The target is an OsmC family peroxiredoxin from a Thermoprotei archaeon.

Target sequence: MRVDKMQPELTFHVQVEWDGSTGGEAKLSVQPPLRFDTPRDFGGSEAGYCPEELFLASLAACLTTTFAYLRPKLGLEASSLRINATDRVEFRDGGYMVTEAWMKVKLEVKKGQAELARQCVELAAEYCHVTRSIRRCIPVHLEVEVVEV

Starting minibinder sequence: DVFFLQIRYVIKKQGGFKSDSPDTMMLIAYAADYVEKNPELSDETRNLVEEIRKKLVKGENVEDVLKKLIKELTEFNGDEELIEEVLKVVQ

Here is the predicted structure of the unmutated complex.
Amino acid sequence: MRVDKMQPELTFHVQVEWDGSTGGEAKLSVQPPLRFDTPRDFGGSEAGYCPEELFLASLAACLTTTFAYLRPKLGLEASSLRINATDRVEFRDGGYMVTEAWMKVKLEVKKGQAELARQCVELAAEYCHVTRSIRRCIPVHLEVEVVEV
Amino acid sequence: DVFFLQIRYVIKKQGGFKSDSPDTMMLIAYAADYVEKNPELSDETRNLVEEIRKKLVKGENVEDVLKKLIKELTEFNGDEELIEEVLKVVQ
Repeated sequence: MRVDKMQPELTFHVQVEWDGSTGGEAKLSVQPPLRFDTPRDFGGSEAGYCPEELFLASLAACLTTTFAYLRPKLGLEASSLRINATDRVEFRDGGYMVTEAWMKVKLEVKKGQAELARQCVELAAEYCHVTRSIRRCIPVHLEVEVVEV
Repeated sequence: DVFFLQIRYVIKKQGGFKSDSPDTMMLIAYAADYVEKNPELSDETRNLVEEIRKKLVKGENVEDVLKKLIKELTEFNGDEELIEEVLKVVQ
């Protein structure tokens, strides 16, 4: 038992309240609160972010924050990063579900660092806890474009 | 600290610190973080991290420098069982 050290664990908390109509509010750890709603095309008021878009945003944001942690540790000099995230939602077994996701990453780095840049983004996707978790259920594809500046 | 957990994971999974594996690259990132969080570490140890960064930028093999860094950080932490495990694979 001495060699089996327990891994650190982290806990996150969010409180969500329904607004009585088609949306609600999520209280996060920092201000402001996050307003969410059903899109108009689905009969909602569209008075806040669509939950599907929040899912995509959390996936891309987790990759971004993981990259931000890794790049200075590995010595990468990056000046910009942008992610376009898309998923596929299909009707299966009586309901809609996300079946596949894509992340297209474009970043600008110092000349001579393109290979390290690709390695950093690929590592970020492999170690981002959201991507790691989702990949147990659906494919999450990564495409990386690096521009040296 | 997750650095020492990653050492055990890497040794278990691949038997050593292969310089071109993602798990070893993550270990380098955790090592850099550990060094930043422990100001009492020597300048020599901090210089090993910077040497690794320079080699990574150039695409050079970091294995020898990384093994030295891992050994020094493990000895600094003082977990005797982990020190023994590390010594078996960095020789």

Nothing here has been measured: all structures and effects on binding are computed predictions.

## Variant 1

Our model suggests that P22K, D23E and K37N together leave recognition of the target about unchanged. In the binder's second helix, Lys22 keeps proline's contact with target Glu126 and adds Leu123, while Asn37 makes no steady contact. Binder positions 23 and 6 lose their hydrogen bonds to target Tyr127, so gains and losses may cancel. The starting design remains the baseline.

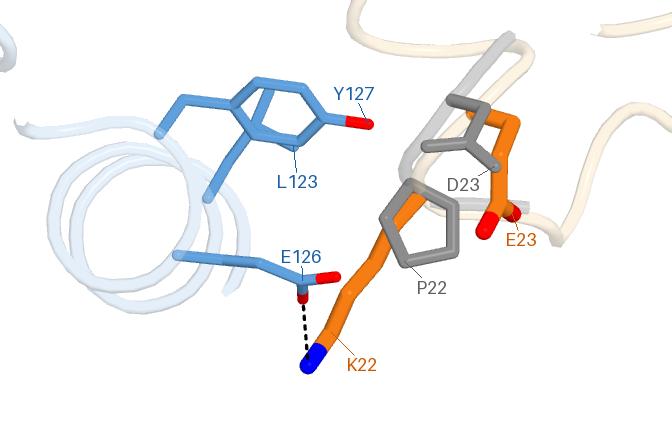
P22K and D23E near target Leu123, Glu126 and Tyr127, with old side chains gray, new ones orange and target residues blue. In every panel, a dashed line is a polar contact in that particular model; the text follows the consensus of the predictions, so the two can differ.

## Variant 2

Carrying L5F, R8L and M26F, the binder is predicted to attach less firmly. In its first helix, position 5 trades target Pro8 for Gln7, and Leu8 reaches target Val3. Phe26 meets the same target residues as methionine (Leu70, Leu123 and Tyr127), though a rigid ring may fit them less well. Binder Gln6 also loses its hydrogen bond.

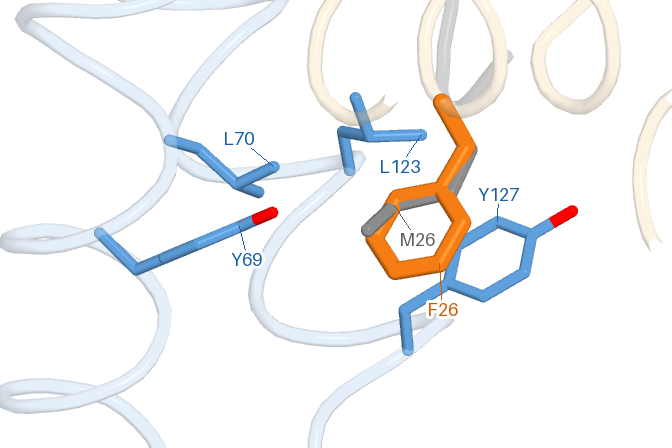
M26F beside target Tyr69, Leu70, Leu123 and Tyr127.

## Variant 3

With L5E in place, the binder is expected to bind much as before. Leu5 rests against target Pro8, whereas glutamate finds no steady partner, and binder Glu81 loses its salt bridge to target Arg2. These contacts appear dispensable, and the baseline stays.

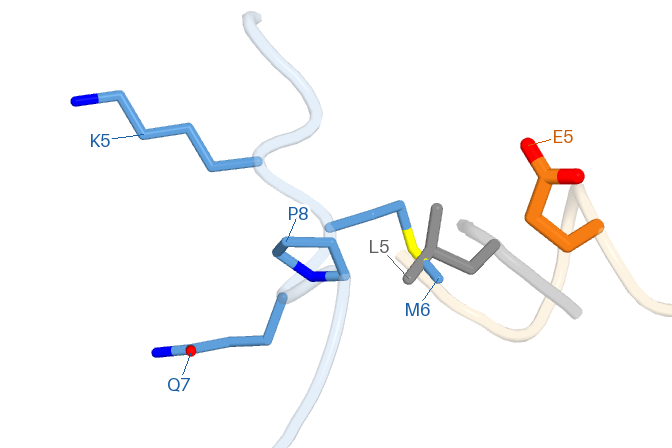
L5E near target Lys5, Met6, Gln7 and Pro8.

## Variant 4

Against the baseline, Q6F, Y9E and D23E improve predicted binding. Phe6 lies against target Tyr127, replacing glutamine's hydrogen bond with aromatic contact. Glu23 also gives up a hydrogen bond to that tyrosine and stays near the like-charged target Glu126, while position 9 remains without a steady contact. The new ring is a plausible but unisolated cause. All three mutations enter the baseline.

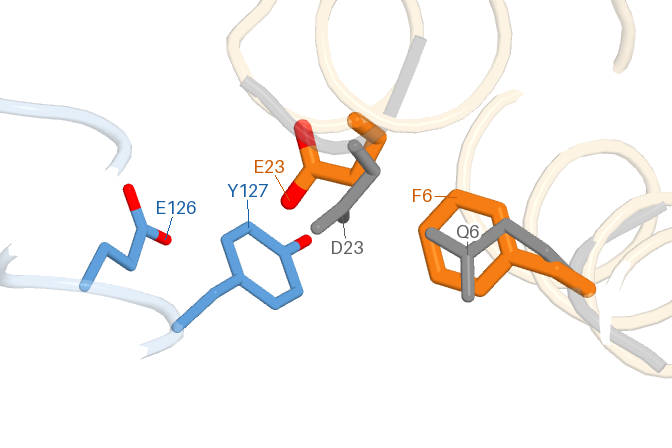
D23E and Q6F beside target Glu126 and Tyr127.

## Variant 5

The model suggests that Y30E, R53Y and D79N severely hinder recognition, and no reliable complex emerges. Binder Tyr30 only grazes the target and Asp79 has no steady contact. Arg53, in the third helix, hydrogen-bonds to the backbone of target Pro72 and Lys73. Tyrosine cannot reproduce its charged, multidentate tip, making this the likeliest loss.

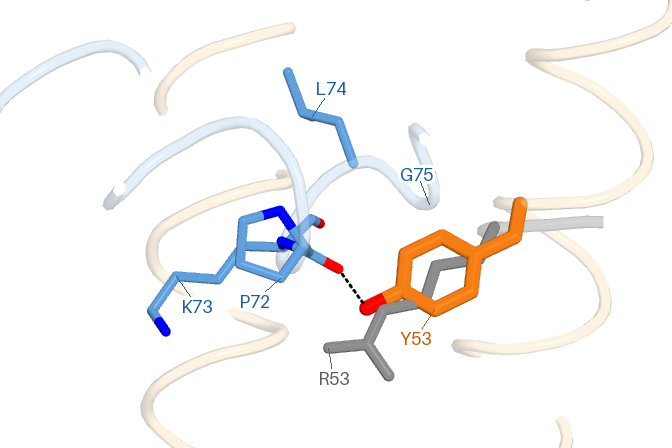
R53Y near target Pro72, Lys73, Leu74 and Gly75.

## Variant 6

Carrying M25I, M26W and E81Y, the binder is expected to attach far less firmly, with no dependable binding arrangement. Glu81 has no steady contact in the baseline, but the two flexible methionines cover target Leu70, Leu74, Gln119, Leu123 and Tyr127. Branched isoleucine and bulky tryptophan may fit this largely nonpolar surface poorly.

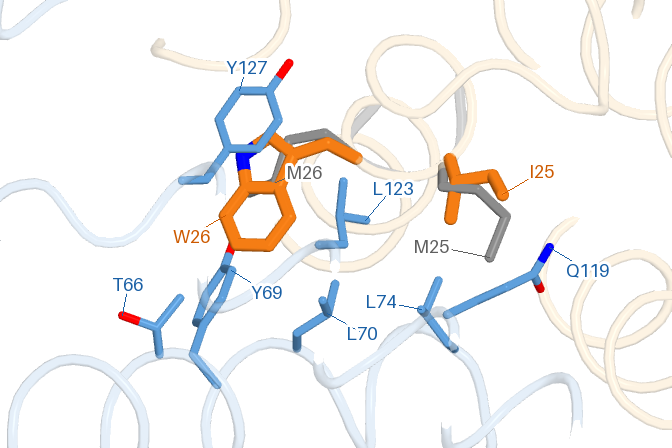
M26W and M25I near target Thr66, Tyr69, Leu70, Leu74, Gln119, Leu123 and Tyr127.

## Variant 7

Once A32Y, D33T and R53T are introduced, the modelled binder holds the target far more loosely. Tyr32 still touches target Lys73, but Thr33 exchanges a salt bridge with that lysine for a hydrogen bond to target Tyr69. Binder Glu36 loses its bridge too, and Thr53 makes none of arginine's backbone hydrogen bonds. Dismantling this polar network probably explains the drop.

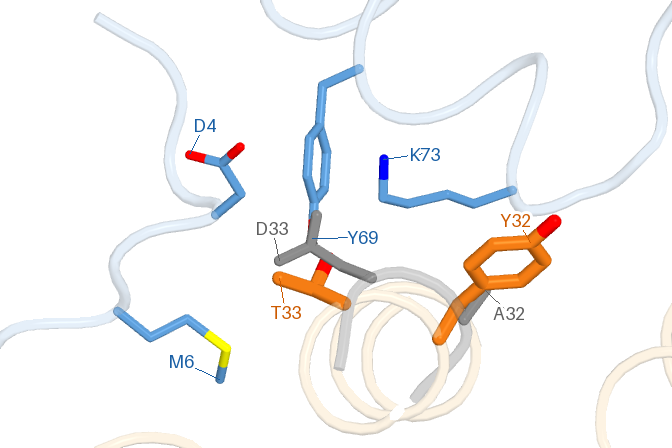
D33T and A32Y near target Asp4, Met6, Tyr69 and Lys73.

## Variant 8

M25L is about equivalent to the baseline in predicted binding. Leucine loses contact with target Leu74 but keeps Gln119 and Leu123, suggesting that either aliphatic side chain serves. The baseline retains methionine.

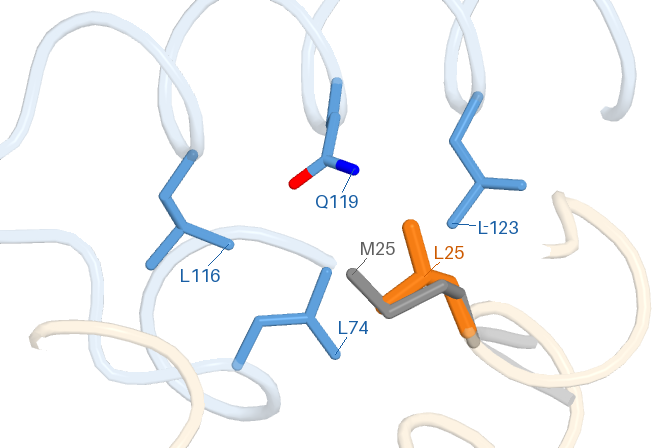
M25L among target Leu74, Leu116, Gln119 and Leu123.

## Variant 9

Our model suggests that L5E, tried on the present baseline, enhances recognition. Leu5 now only brushes target Met6, Gln7 and Pro8, and glutamate makes no steady contact. Binder Asp1, however, gains contact with target Lys5, and both Asp1 and binder Val2 hydrogen-bond to the backbone of target Met6. The benefit seems indirect and, given variant 3, dependent on the surrounding sequence. L5E is carried forward.

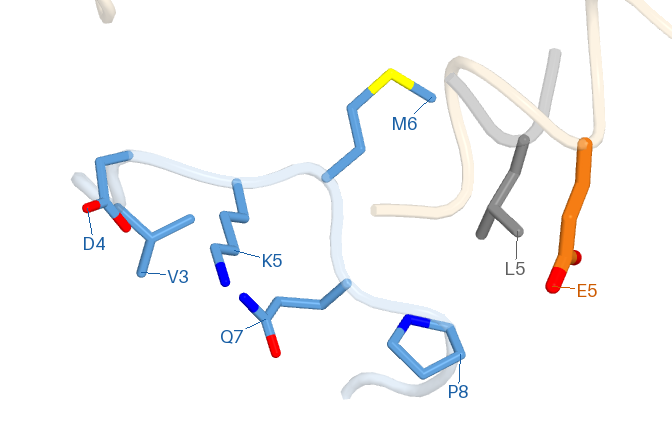
L5E near target Val3 through Pro8.

## Variant 10

Carrying P22K, the binder should attach with about equal firmness, by prediction. Lysine adds contact with target Leu123 and a salt bridge to Glu126, which proline merely touches. The cost of desolvating and ordering a lysine may offset the charge pairing. Pro22 stays.

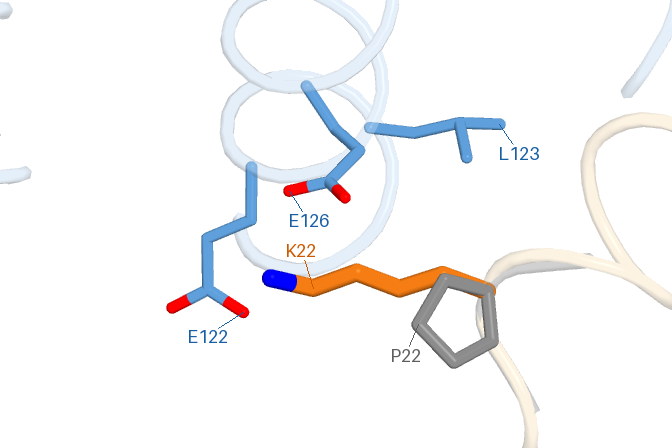
P22K beside target Glu122, Leu123 and Glu126.

## Variant 11

With K12E, M25L and G59Q introduced, the binder is predicted to bind more tightly. Position 12 has no steady contact either way, and Leu25 again gives up target Leu74. Gln59, in a binder loop, reaches where glycine could not, lying against target Glu115 and hydrogen-bonding to Gln119. Since M25L alone was neutral earlier, this glutamine is the likeliest contributor. All three mutations join the baseline.

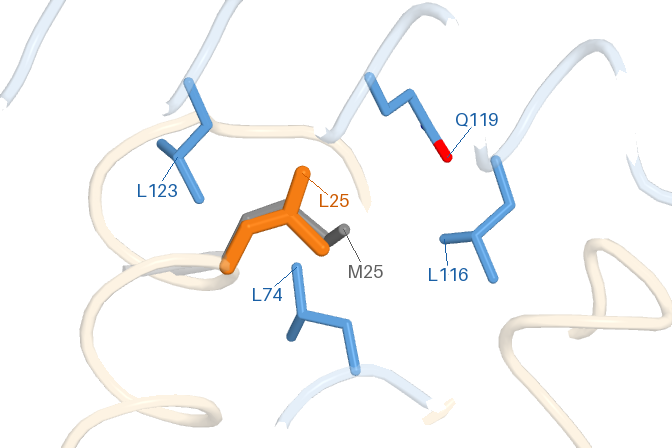
M25L with target Leu74, Leu116, Gln119 and Leu123.

## Variant 12

Relative to the baseline, L25G worsens predicted binding. Glycine has no side chain to cover target Gln119 and Leu123, and it may also loosen the binder's helix. Farther away, binder Asp1 loses its hold on target Met6.

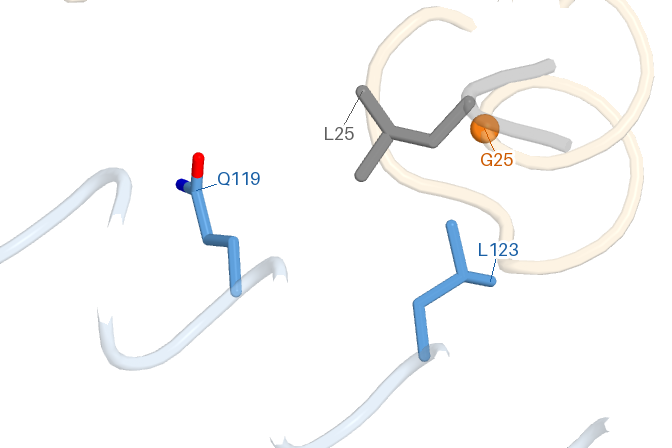
L25G opposite target Gln119 and Leu123.

## Variant 13

The model suggests that F3Y, E23M and Y30T hinder recognition. Binder Phe3 and Tyr30 both rest on target Met6, a contact that neither replacement nor binder Asp1 retains. Met23 removes the like-charge pairing with target Glu126, but any relief appears outweighed by releasing the target's N-terminal loop.

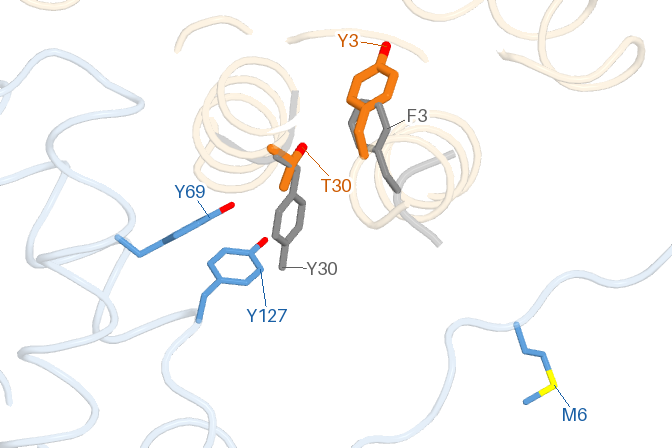
Y30T and F3Y near target Met6, Tyr69 and Tyr127.

## Variant 14

Carrying F3L, Y30M and L56F, the binder is expected to attach much less firmly. Leu3 leaves target Met6, Met30 only skims it, and binder Asp1 lets go again, suggesting that the aromatic rings help hold this loop. Phe56 keeps leucine's contacts with target Leu74 and Leu116, so any cost of its bulk is unclear.

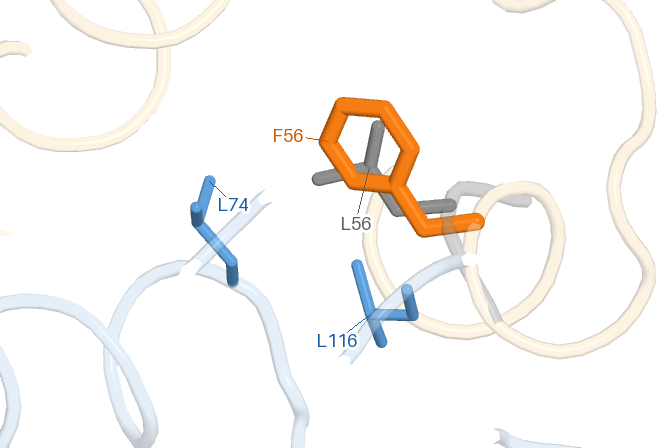
L56F against target Leu74 and Leu116.

## Variant 15

Once F6P, L25F and M26Q are made, predicted binding is far looser. Phe25 retains target Gln119 and Leu123, but polar Gln26 abandons target Leu70 and Leu123, keeping only Tyr127. Pro6 loses a light touch on that tyrosine and may distort the binder's first helix, beside which Asp1 also disengages.

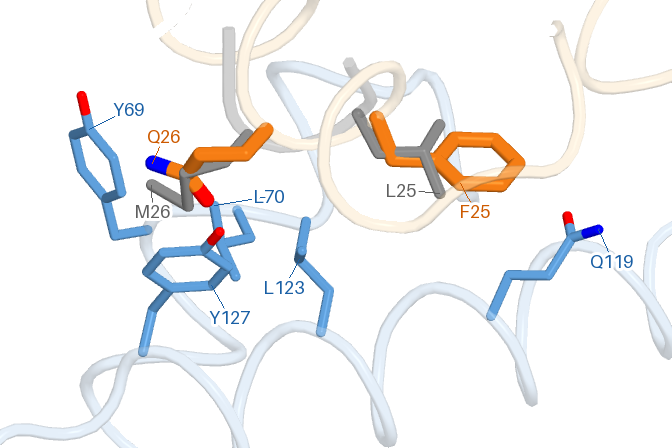
M26Q and L25F near target Tyr69, Leu70, Gln119, Leu123 and Tyr127.

## Variant 16

D1G, R53L and Q59G fall far below the baseline in predicted binding, and the binder cannot be placed reliably. They remove side chains that meet the target at Lys5 and Met6, at Pro72 through Gly75, and at Glu115 and Gln119, respectively. Every replacement of binder Arg53 has accompanied a large drop, though always alongside other mutations.

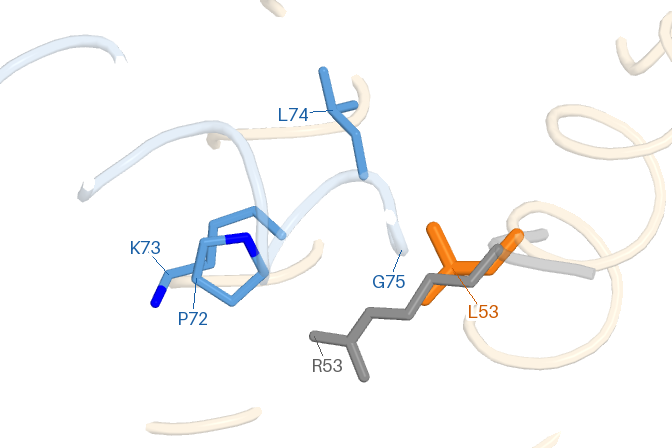
R53L near target Pro72, Lys73, Leu74 and Gly75.

## Variant 17

Our model suggests that Q59S hinders recognition. Serine hydrogen-bonds to target Glu115 but loses glutamine's packing there and its hydrogen bond to target Gln119. Reach appears to matter as well as polarity.

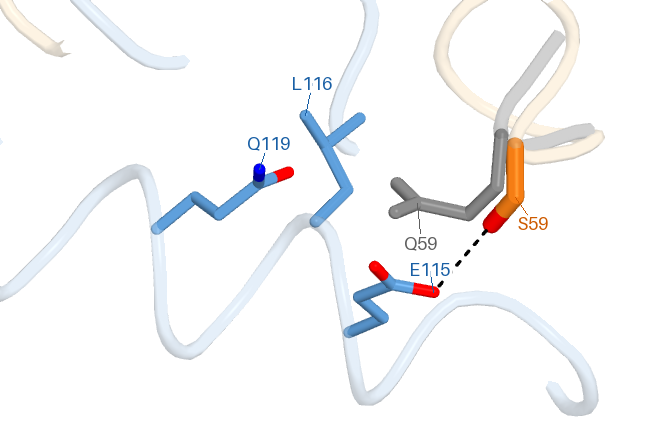
Q59S near target Glu115, Leu116 and Gln119.

## Variant 18

Carrying L25H, A32D and E36D, the binder is predicted to attach far less firmly. Asp32 gains a salt bridge to target Lys73, but the shorter Asp36 loses one. His25 brings a polar ring against target Gln119 and Leu123, and binder Asp1 disengages. Relocating the salt bridge or weakening the nonpolar fit could each contribute.

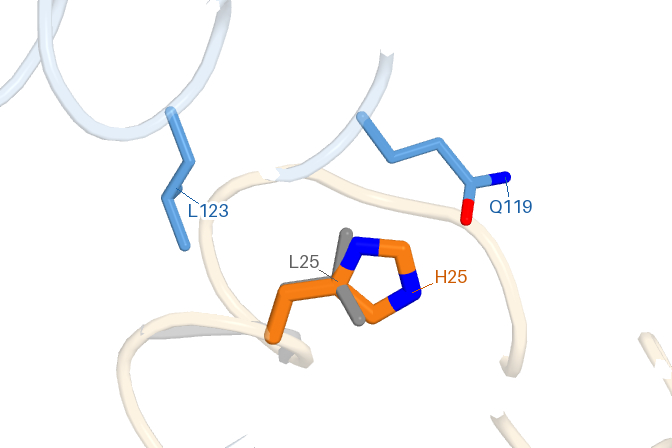
L25H beside target Gln119 and Leu123.

## What the target asks of a binder

The best design is variant 11, which carries L5E, Q6F, Y9E, K12E, D23E, M25L and G59Q. It has a confidently modelled interface and far better predicted binding than the start.

Final sequence: DVFFEFIREVIEKQGGFKSDSPETLMLIAYAADYVEKNPELSDETRNLVEEIRKKLVKQENVEDVLKKLIKELTEFNGDEELIEEVLKVVQ

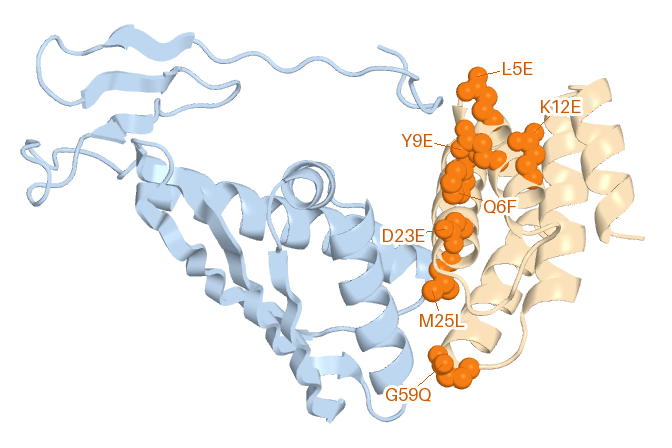
The final complex, with the target pale blue, the binder pale orange and side chains that differ from the start as orange spheres.

The predictions favor a nonpolar center of medium-sized aliphatic side chains. Binder Leu25 (or methionine), Met26, Ile28 and Leu56 cover target Leu70, Leu74, Leu116, Leu123 and Tyr127. Beside them, small Ala29 and Ala32 and acidic Asp33 and Glu36 surround target Lys73, while binder Arg53 bonds to the neighboring target backbone.

At the edges, they favor a long polar side chain, binder Gln59, reaching target Glu115 and Gln119. The target's N-terminal loop is held at Met6 by hydrogen bonds from binder Asp1 and Val2 and by the rings of binder Phe3 and Tyr30. Glutamate at binder position 5 appears to assist indirectly.

The predictions disfavor glycine at binder position 25 and serine at 59. With less certainty, because the mutations came in groups, they also disfavor rings or polar groups at 25 and 26, replacing Arg53, shortening Glu36, and altering Asp33, Phe3 or Tyr30. An added salt bridge, as at position 22, need not improve predicted binding.